# Minibinder variants against an exonuclease domain-containing protein

The target is an exonuclease domain-containing protein from Chlorophyta.

Target sequence: MYVNQQSVPPATHYSVDVECVATGRDHNARAVAQISLVDQYEQVILNLYVRPQQPVVSYLTPLTGLTRELLEEQGVPLEEAVRILRQYLPRQSILVGQNIGKDVDWLQLKEGQDYQSLVDLTGVYRVWNSKYKTWSVYGQDHLAKVLLGWDTQNASHDAVGDAVKSIRLFNLYNTLKADPDPKAWEKAQETILAAEVQPSFAKRNPEFDGVCMGNRRQCKCGAPFLG

Starting binder sequence: GEFEFYYDKLRLLVDEGSDDQEDYFLALDYIEKLVDEGELDKEDGEELKDKIREMKYYYSDPDNPKYREEARKLRRFMRKLARKYGLSDV

Predicted complex (target, then binder):
């Protein structure tokens, strides 16, 4: 008796994720510090640490899990990290993620050169709210908790975990859309809409040292603001 | 009137953003109430609600350039309303 093992097809869908550190007080004063690449089979292809050329004001460690020691020991320059990323990202790849356009902008990846197209999970999982006549949209943490059972409430984000979440949410969407029950997708949307959205990272970590959790207009502590 | 008191709350929401989508839905509810009570013209209320909806779509990432562009448009419209209704915008 033969057991027939089939190889998986080459990956066509990937998620790329970026974590940043603070380089100043302004919320735009950020630099890339971690890049991950995960394929549609949930295989971690890359986990690259980046040593910013700008002085780092805060590693935002409670949010990012990144530390000075980690980036000094393992970080490479951004240009080298992106060069490595381009070696492993097929040019015809479809990139999947939450607000994925922001990640490709941080990495200066170009449609038609570095990847084929984007799938933004924010739009994929939007739910029409008829009461307010607008789309209800949700962050990755809400979707992962509600649909995957993946509770990250007390954990830092990291680029690898976030990329895996994106892939799982994308694969789930495809599963739900292919379900013989025509209401499978509708039930998922109802579950997302009904679930209570958890407080933001900032509200959950008001005592965070090194990043200001206070009111942007009133606080003068000098630490960079989280948002 | 009642719009004068709410204007500052709305301005704070727009300027700082909120990580809670419900805050934006509550804003839509209050604007509808102001229109129903005659404190705000119906056409002004509809445009204000539409601009809030556009900004809210990006609420989870206030660093997104699209969020900032929509917030800037909404603040511009709010300043127009402040002049029309005799409100302070400080």
């Amino acid at each position: 008796m033969y057991v027939n093992q089939q190889s998986v097809p080459p990956a066509t869908h990937y998620s790329v994720d970026v974590e940043c550190v603070a380089t100043g007080r302004d919320h735009n004063a950020r630099a890339v510090a971690q890049i991950s690449l995960v394929d549609q089979y949930e295989q971690v292809i890359l986990n690259l640490y980046v040593r910013p050329q700008q002085p780092v004001v805060s590693y935002l460690t409670p949010l990012t899990g990144l530390t000075r020691e980690l980036l000094e020991e393992q970080g490479v320059p951004l240009e080298e990290a992106v060069r490595i990323l381009r070696q492993y990202l097929p040019r015809q790849s479809i990139l999947v993620g939450q607000n994925i356009g922001k990640d490709v902008d941080w990495l200066q990846l170009k449609e038609g050169q570095d990847y084929q197209s984007l799938v933004d999970l924010t739009g994929v999982y939007r739910v029409w709210n008829s009461k307010y006549k607008t789309w209800s949209v949700y962050g990755q943490d809400h979707l992962a908790k509600v649909l995957l059972g993946w509770d990250t409430q007390n954990a830092s984000h990291d680029a690898v975990g976030d990329a895996v979440k994106s892939i799982r949410l994308f694969n789930l969407y495809n599963t739900l859309k292919a379900d013989p029950d025509p209401k499978a997708w509708e039930k998922a949307q109802e579950t997302i809409l009904a679930a209570e959205v958890q407080p933001s990272f900032a509200k959950r970590n008001p005592e965070f040292d090194g990043v200001c959790m206070g009111n942007r207009r009133q606080c003068k502590c000098g630490a960079p603001f989280l948002g | 009137g009642e719009f004068e008191f709410y204007y500052d709350k709305l301005r704070l929401l727009v300027d700082e953003g909120s990580d809670d989508q419900e805050d934006y839905f509550l804003a839509l509810d209050y604007i509808e109430k102001l229109v129903d009570e005659g404190e705000l013209d119906k056409e002004d209320g509809e445009e204000l609600k539409d601009k809030i909806r556009e900004m809210k779509y990006y609420y989870s990432d206030p660093d997104n350039p699209k969020y900032r562009e929509e917030a800037r448009k909404l603040r511009r419209f709010m300043r127009k309303l402040a002049r029309k209704y005799g409100l302070s915008d400080v």

All structures and binding changes described here are computed predictions, not laboratory measurements.

## The edge near target Arg217

The binder mutant Glu16→Asn + Arg68→Gln gives a predicted gain in binding over the starting sequence. In helix 1, Glu16 only grazes target Arg217, while Asn16 lightly touches target Arg216, Arg217 and Gln218. In helix 4, binder Arg68 has no steady partner, and Gln68 just reaches target Arg217. Removing a positive charge near these arginines may help, but neither mutation is tested alone. Both enter the parent sequence, on which subsequent mutants are built.

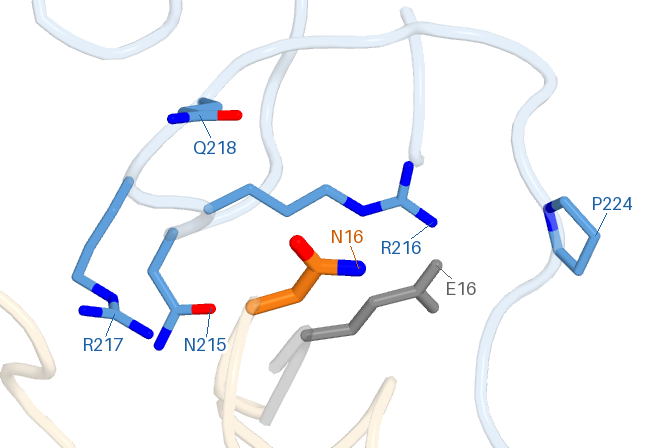
Glu16→Asn near target Arg216, Arg217 and Gln218, with the old side chain gray, the new one orange and target residues blue. In every panel, a dashed line is a polar contact in that particular model; the text counts only contacts that most of the models share.

## Around target Tyr132 and Phe225

Leu28→Tyr is predicted to destabilize the complex severely. Either side chain rests against target Tyr132 from helix 2, but with tyrosine the binder shifts. Binder Phe25 picks up target Thr134 as binder Arg53 loses it, and binder Tyr57 gives up its hydrogen bond and packing with target Arg126. The larger ring seems to fit only at the expense of contacts elsewhere, so leucine stays.

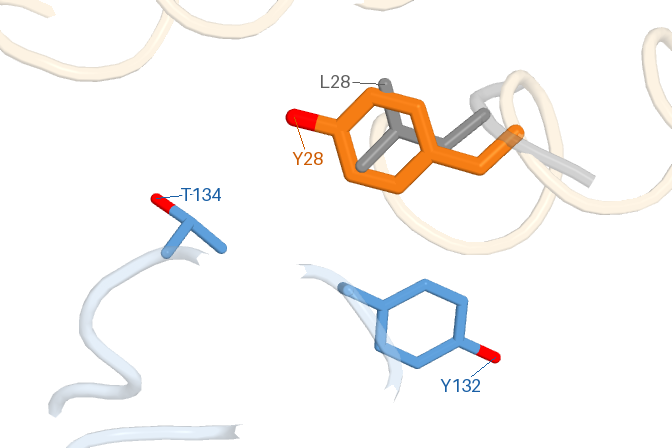
Leu28→Tyr beside target Tyr132 and Thr134.

Ser18→Leu brings a large predicted loss. The serine sits in a binder loop, against target Phe225, and the mutant cannot be placed reliably on the target. This loop may need a small or polar residue, though there are no dependable new contacts to confirm it.

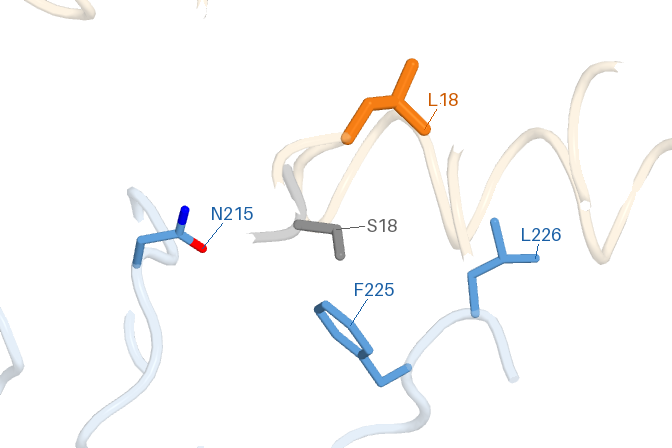
Ser18→Leu, with the mutant laid onto the parent's pose, near target Asn215, Phe225 and Leu226.

Arg53→Tyr is predicted to diminish binding sharply. From helix 3, arginine hydrogen-bonds to the backbone of target Tyr132 and Lys133 and lies along target Lys133 and Thr134. With tyrosine, the binder's placement becomes uncertain. A rigid ring probably cannot reproduce arginine's flexible reach and its ability to donate hydrogen bonds to neighboring backbone carbonyls.

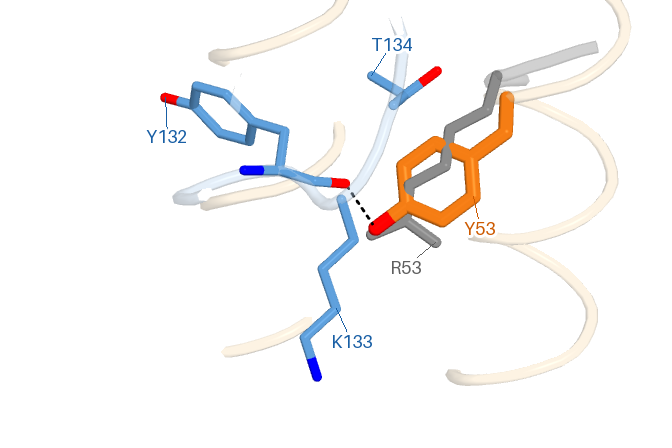
Arg53→Tyr with target Tyr132, Lys133 and Thr134.

## Around target Ser200 and Asn215

Asp19→His is predicted to stabilize the complex, and it joins the parent sequence. The loop aspartate skims target Ser200, Ala202, Lys203 and Asn215, whereas histidine only brushes Ser200. The new interactions come from its neighbors: binder Asp20 gains hydrogen bonds to the backbone and side chain of target Ser200, and binder Asp23 forms a salt bridge with target Lys203. Taking one charge out of this acidic stretch may let the remaining carboxylates settle into better positions.

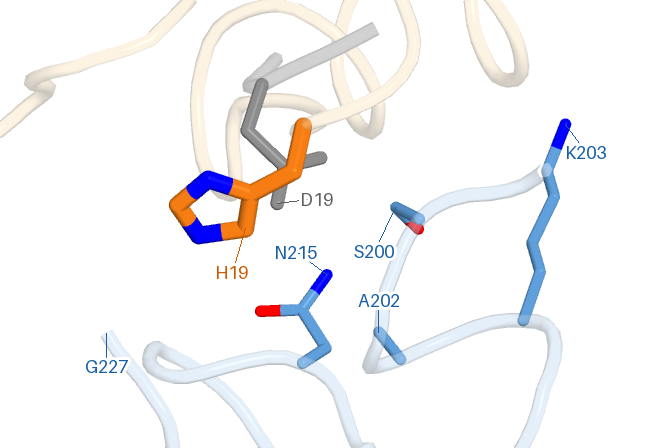
Asp19→His near target Ser200, Ala202, Lys203 and Asn215.

With Leu12→Tyr, the predicted loss is large. Leucine, in helix 1, has no persistent contact with the target in the parent, and tyrosine makes only a glancing one with target Asn215. These contacts do not explain the result.

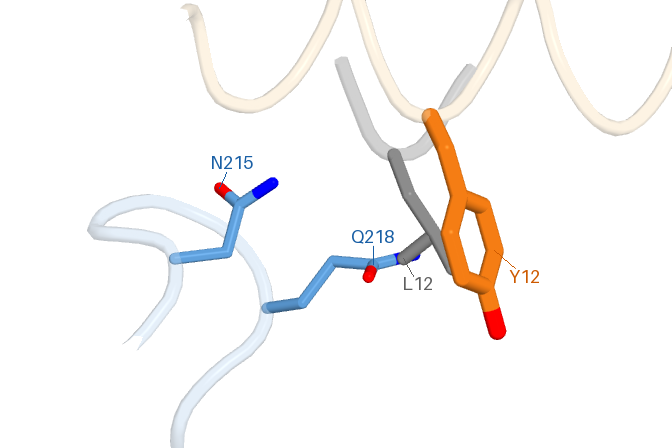
Leu12→Tyr near target Asn215 and Gln218.

## Around target Arg126 and Lys102

The mutant Tyr57→Phe + Asp63→Val is predicted to destabilize the complex greatly. Binder Tyr57, in helix 3, nestles against target Arg126, Trp135 and Val137, while phenylalanine scarcely reaches Arg126. In the following loop, valine removes the salt bridge from binder Asp63 to target Lys102. The binder shifts: its Gln21 gains packing with target Val137, but its Asp20 loses hydrogen bonds to target Ser200 and packing with target Lys203. The missing hydroxyl, the missing charge or both could be responsible.

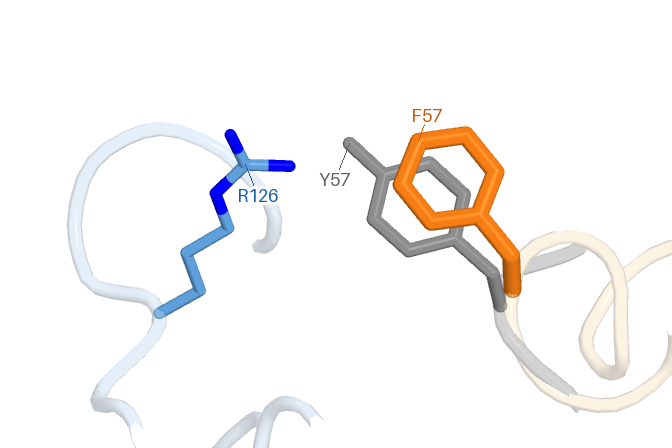
Tyr57→Phe beside target Arg126, with the parent binder laid onto the new pose.

Tyr57→Ile alone produces a large predicted loss. Packing against target Arg126, Trp135 and Val137 gives way to a faint touch on target Thr134. New contacts from binder Asn16 and Pro62 to target Arg216, and from binder Gln21 to target Val137, do not compensate. A short, branched side chain apparently cannot span the surface that tyrosine covers, even though it is hydrophobic.

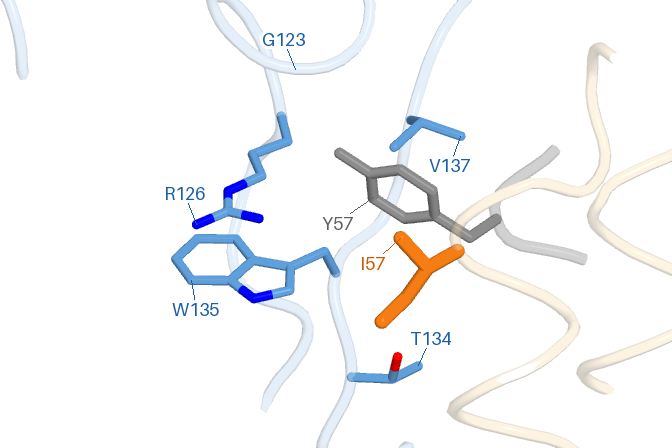
Tyr57→Ile among target Arg126, Thr134, Trp135 and Val137.

Asp61→Thr is predicted to diminish binding greatly. The loop aspartate lies against target Lys102 and forms a salt bridge with it, whereas neutral threonine merely grazes target Asn99. Binder Tyr59 also loses its hydrogen bond to the backbone of target Val137, although binder Gln21 gains packing on that valine. The charge pair may both attract the target and hold this loop in place.

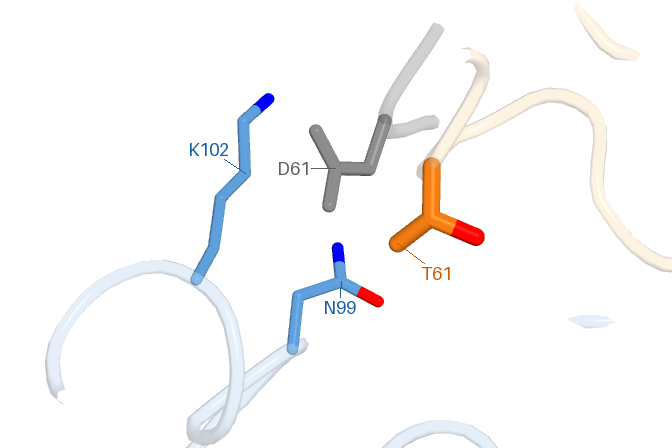
Asp61→Thr with target Asn99 and Lys102.

For Tyr57→Val + Asp63→Glu, the result is a steep predicted loss. Valine trades the tyrosine's broad packing for marginal contact with target Thr134 and Val137. Glutamate keeps the negative charge, yet the salt bridge to target Lys102 fades to light contact with that lysine and target Asn215. The isoleucine mutant suggests that losing the ring could be enough, so the cost of the longer acid is unknown.

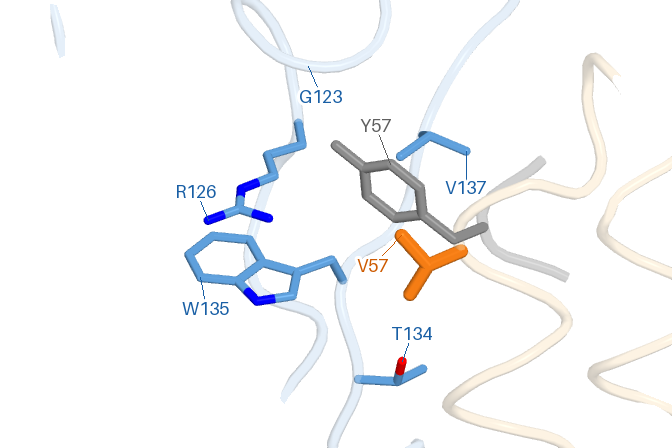
Tyr57→Val among target Arg126, Thr134, Trp135 and Val137.

## Target Lys203, Arg216 and the Lys133 strand

Asp20→Asn + Arg53→Tyr is predicted to destabilize the complex severely, and no reliable arrangement of the two proteins emerges. In the parent, binder loop residue Asp20 hydrogen-bonds to target Ser200 and pairs with the charge of target Lys203, while binder Arg53 holds the backbone of target Tyr132. Asparagine cannot form the salt bridge, but Arg53→Tyr has a similar effect by itself, so this mutant says little about position 20.

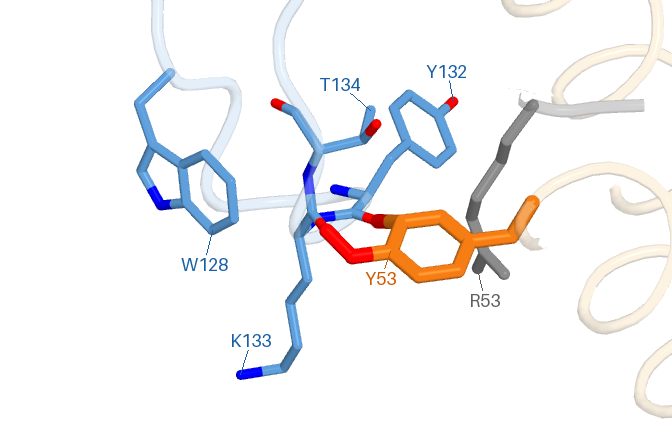
Arg53→Tyr near target Trp128, Tyr132, Lys133 and Thr134.

Asn16→Tyr leads to a large predicted loss. Where asparagine in helix 1 only skirts target Asn215 and Arg216, tyrosine presses against Arg216 and the binder moves. Aromatic rings often pair well with arginine, but here the closer contact may pull the rest of the interface out of its preferred position.

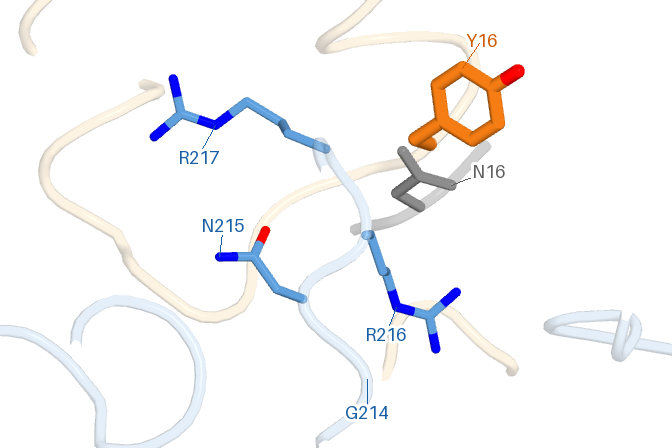
Asn16→Tyr beside target Asn215, Arg216 and Arg217.

Together, Asp23→Lys + Tyr57→Thr are predicted to diminish binding drastically, leaving the binder without a dependable placement. Lysine in helix 2 replaces the salt-bridge partner of target Lys203 with a like charge, and threonine removes the ring that covers target Arg126, Trp135 and Val137. Both changes are plausibly harmful, but their effects cannot be separated.

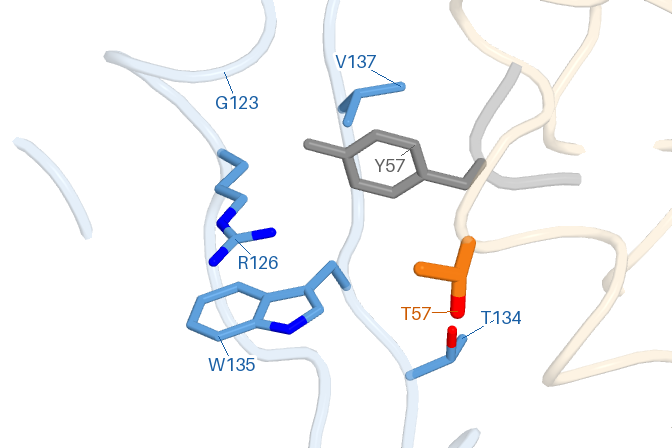
Tyr57→Thr among target Arg126, Trp135 and Val137.

## From target Trp135 to Gly139

Tyr57→Trp gives a predicted loss, though a milder one than the other mutants at this position. Tryptophan preserves the packing against target Arg126, Trp135 and Val137 and extends it to target Gly123. A large aromatic side chain with a polar group therefore seems to suit the site, with tyrosine's shape or hydroxyl fitting best. The parent sequence keeps Tyr57.

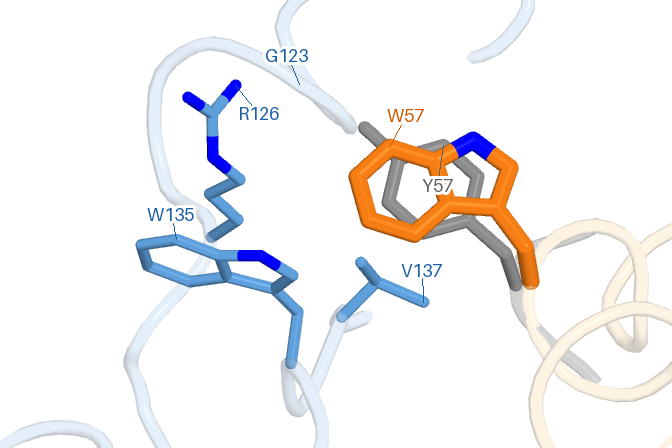
Tyr57→Trp with target Gly123, Arg126, Trp135 and Val137.

Ser60→Leu is predicted to boost binding and is carried forward. The loop serine hardly touches target Asn99, while leucine settles onto target Gly139. The binder shifts, its His19 now lying against target Gly227 and its Asp61 hydrogen-bonding to target Asn99. Glycine leaves the backbone accessible to a nonpolar side chain, so the gain may reflect this new packing, the repositioning or both.

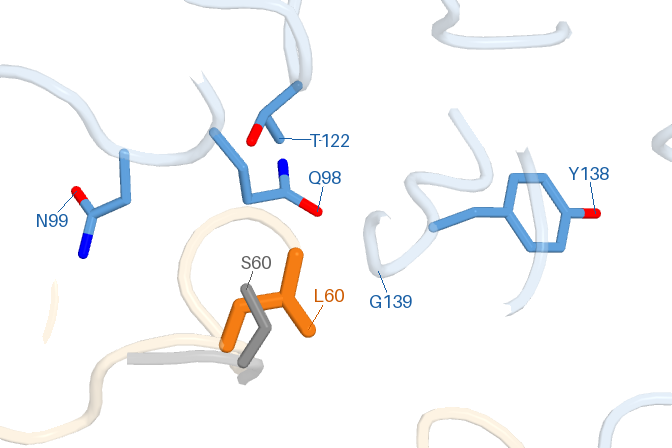
Ser60→Leu near target Asn99, Tyr138 and Gly139.

## The whole interface

The best design overall carries Glu16→Asn + Asp19→His + Ser60→Leu + Arg68→Gln. It shows a large predicted gain over the start, and its interface is modelled with confidence.

Final binder sequence: GEFEFYYDKLRLLVDNGSHDQEDYFLALDYIEKLVDEGELDKEDGEELKDKIREMKYYYLDPDNPKYQEEARKLRRFMRKLARKYGLSDV

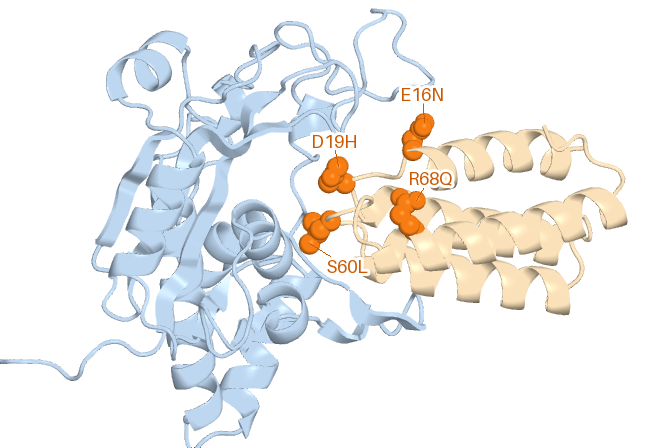
The final complex, with the target pale blue, the binder pale orange and side chains that differ from the start as orange spheres.

The predictions favor a binder that follows the target from Tyr132 to Gly139, combining packing with hydrogen bonds to the target backbone. The clearest preferences are tyrosine at binder position 57, against target Arg126, Trp135 and Val137, and arginine at 53, reaching the backbone of target Tyr132 and Lys133. Leucine suits binder position 28, on target Tyr132, and position 60, on target Gly139. Binder Gln21, Phe25, Asp29, Lys56 and Tyr59 also line this stretch, but no mutant tests them.

On the flanks, the predictions favor acids facing lysines. Binder Asp61 pairs with target Lys102, a preference supported by a single mutation. Binder Asp20 and Asp23 pair with target Lys203, though they are changed only in combination with other mutations. Beside them, histidine is preferred to another aspartate at 19.

The changes to avoid in the binder are tyrosine at 12, 16, 28 or 53, leucine at 18, threonine in place of the acid at 61, and replacement of Tyr57, especially by a short, branched side chain.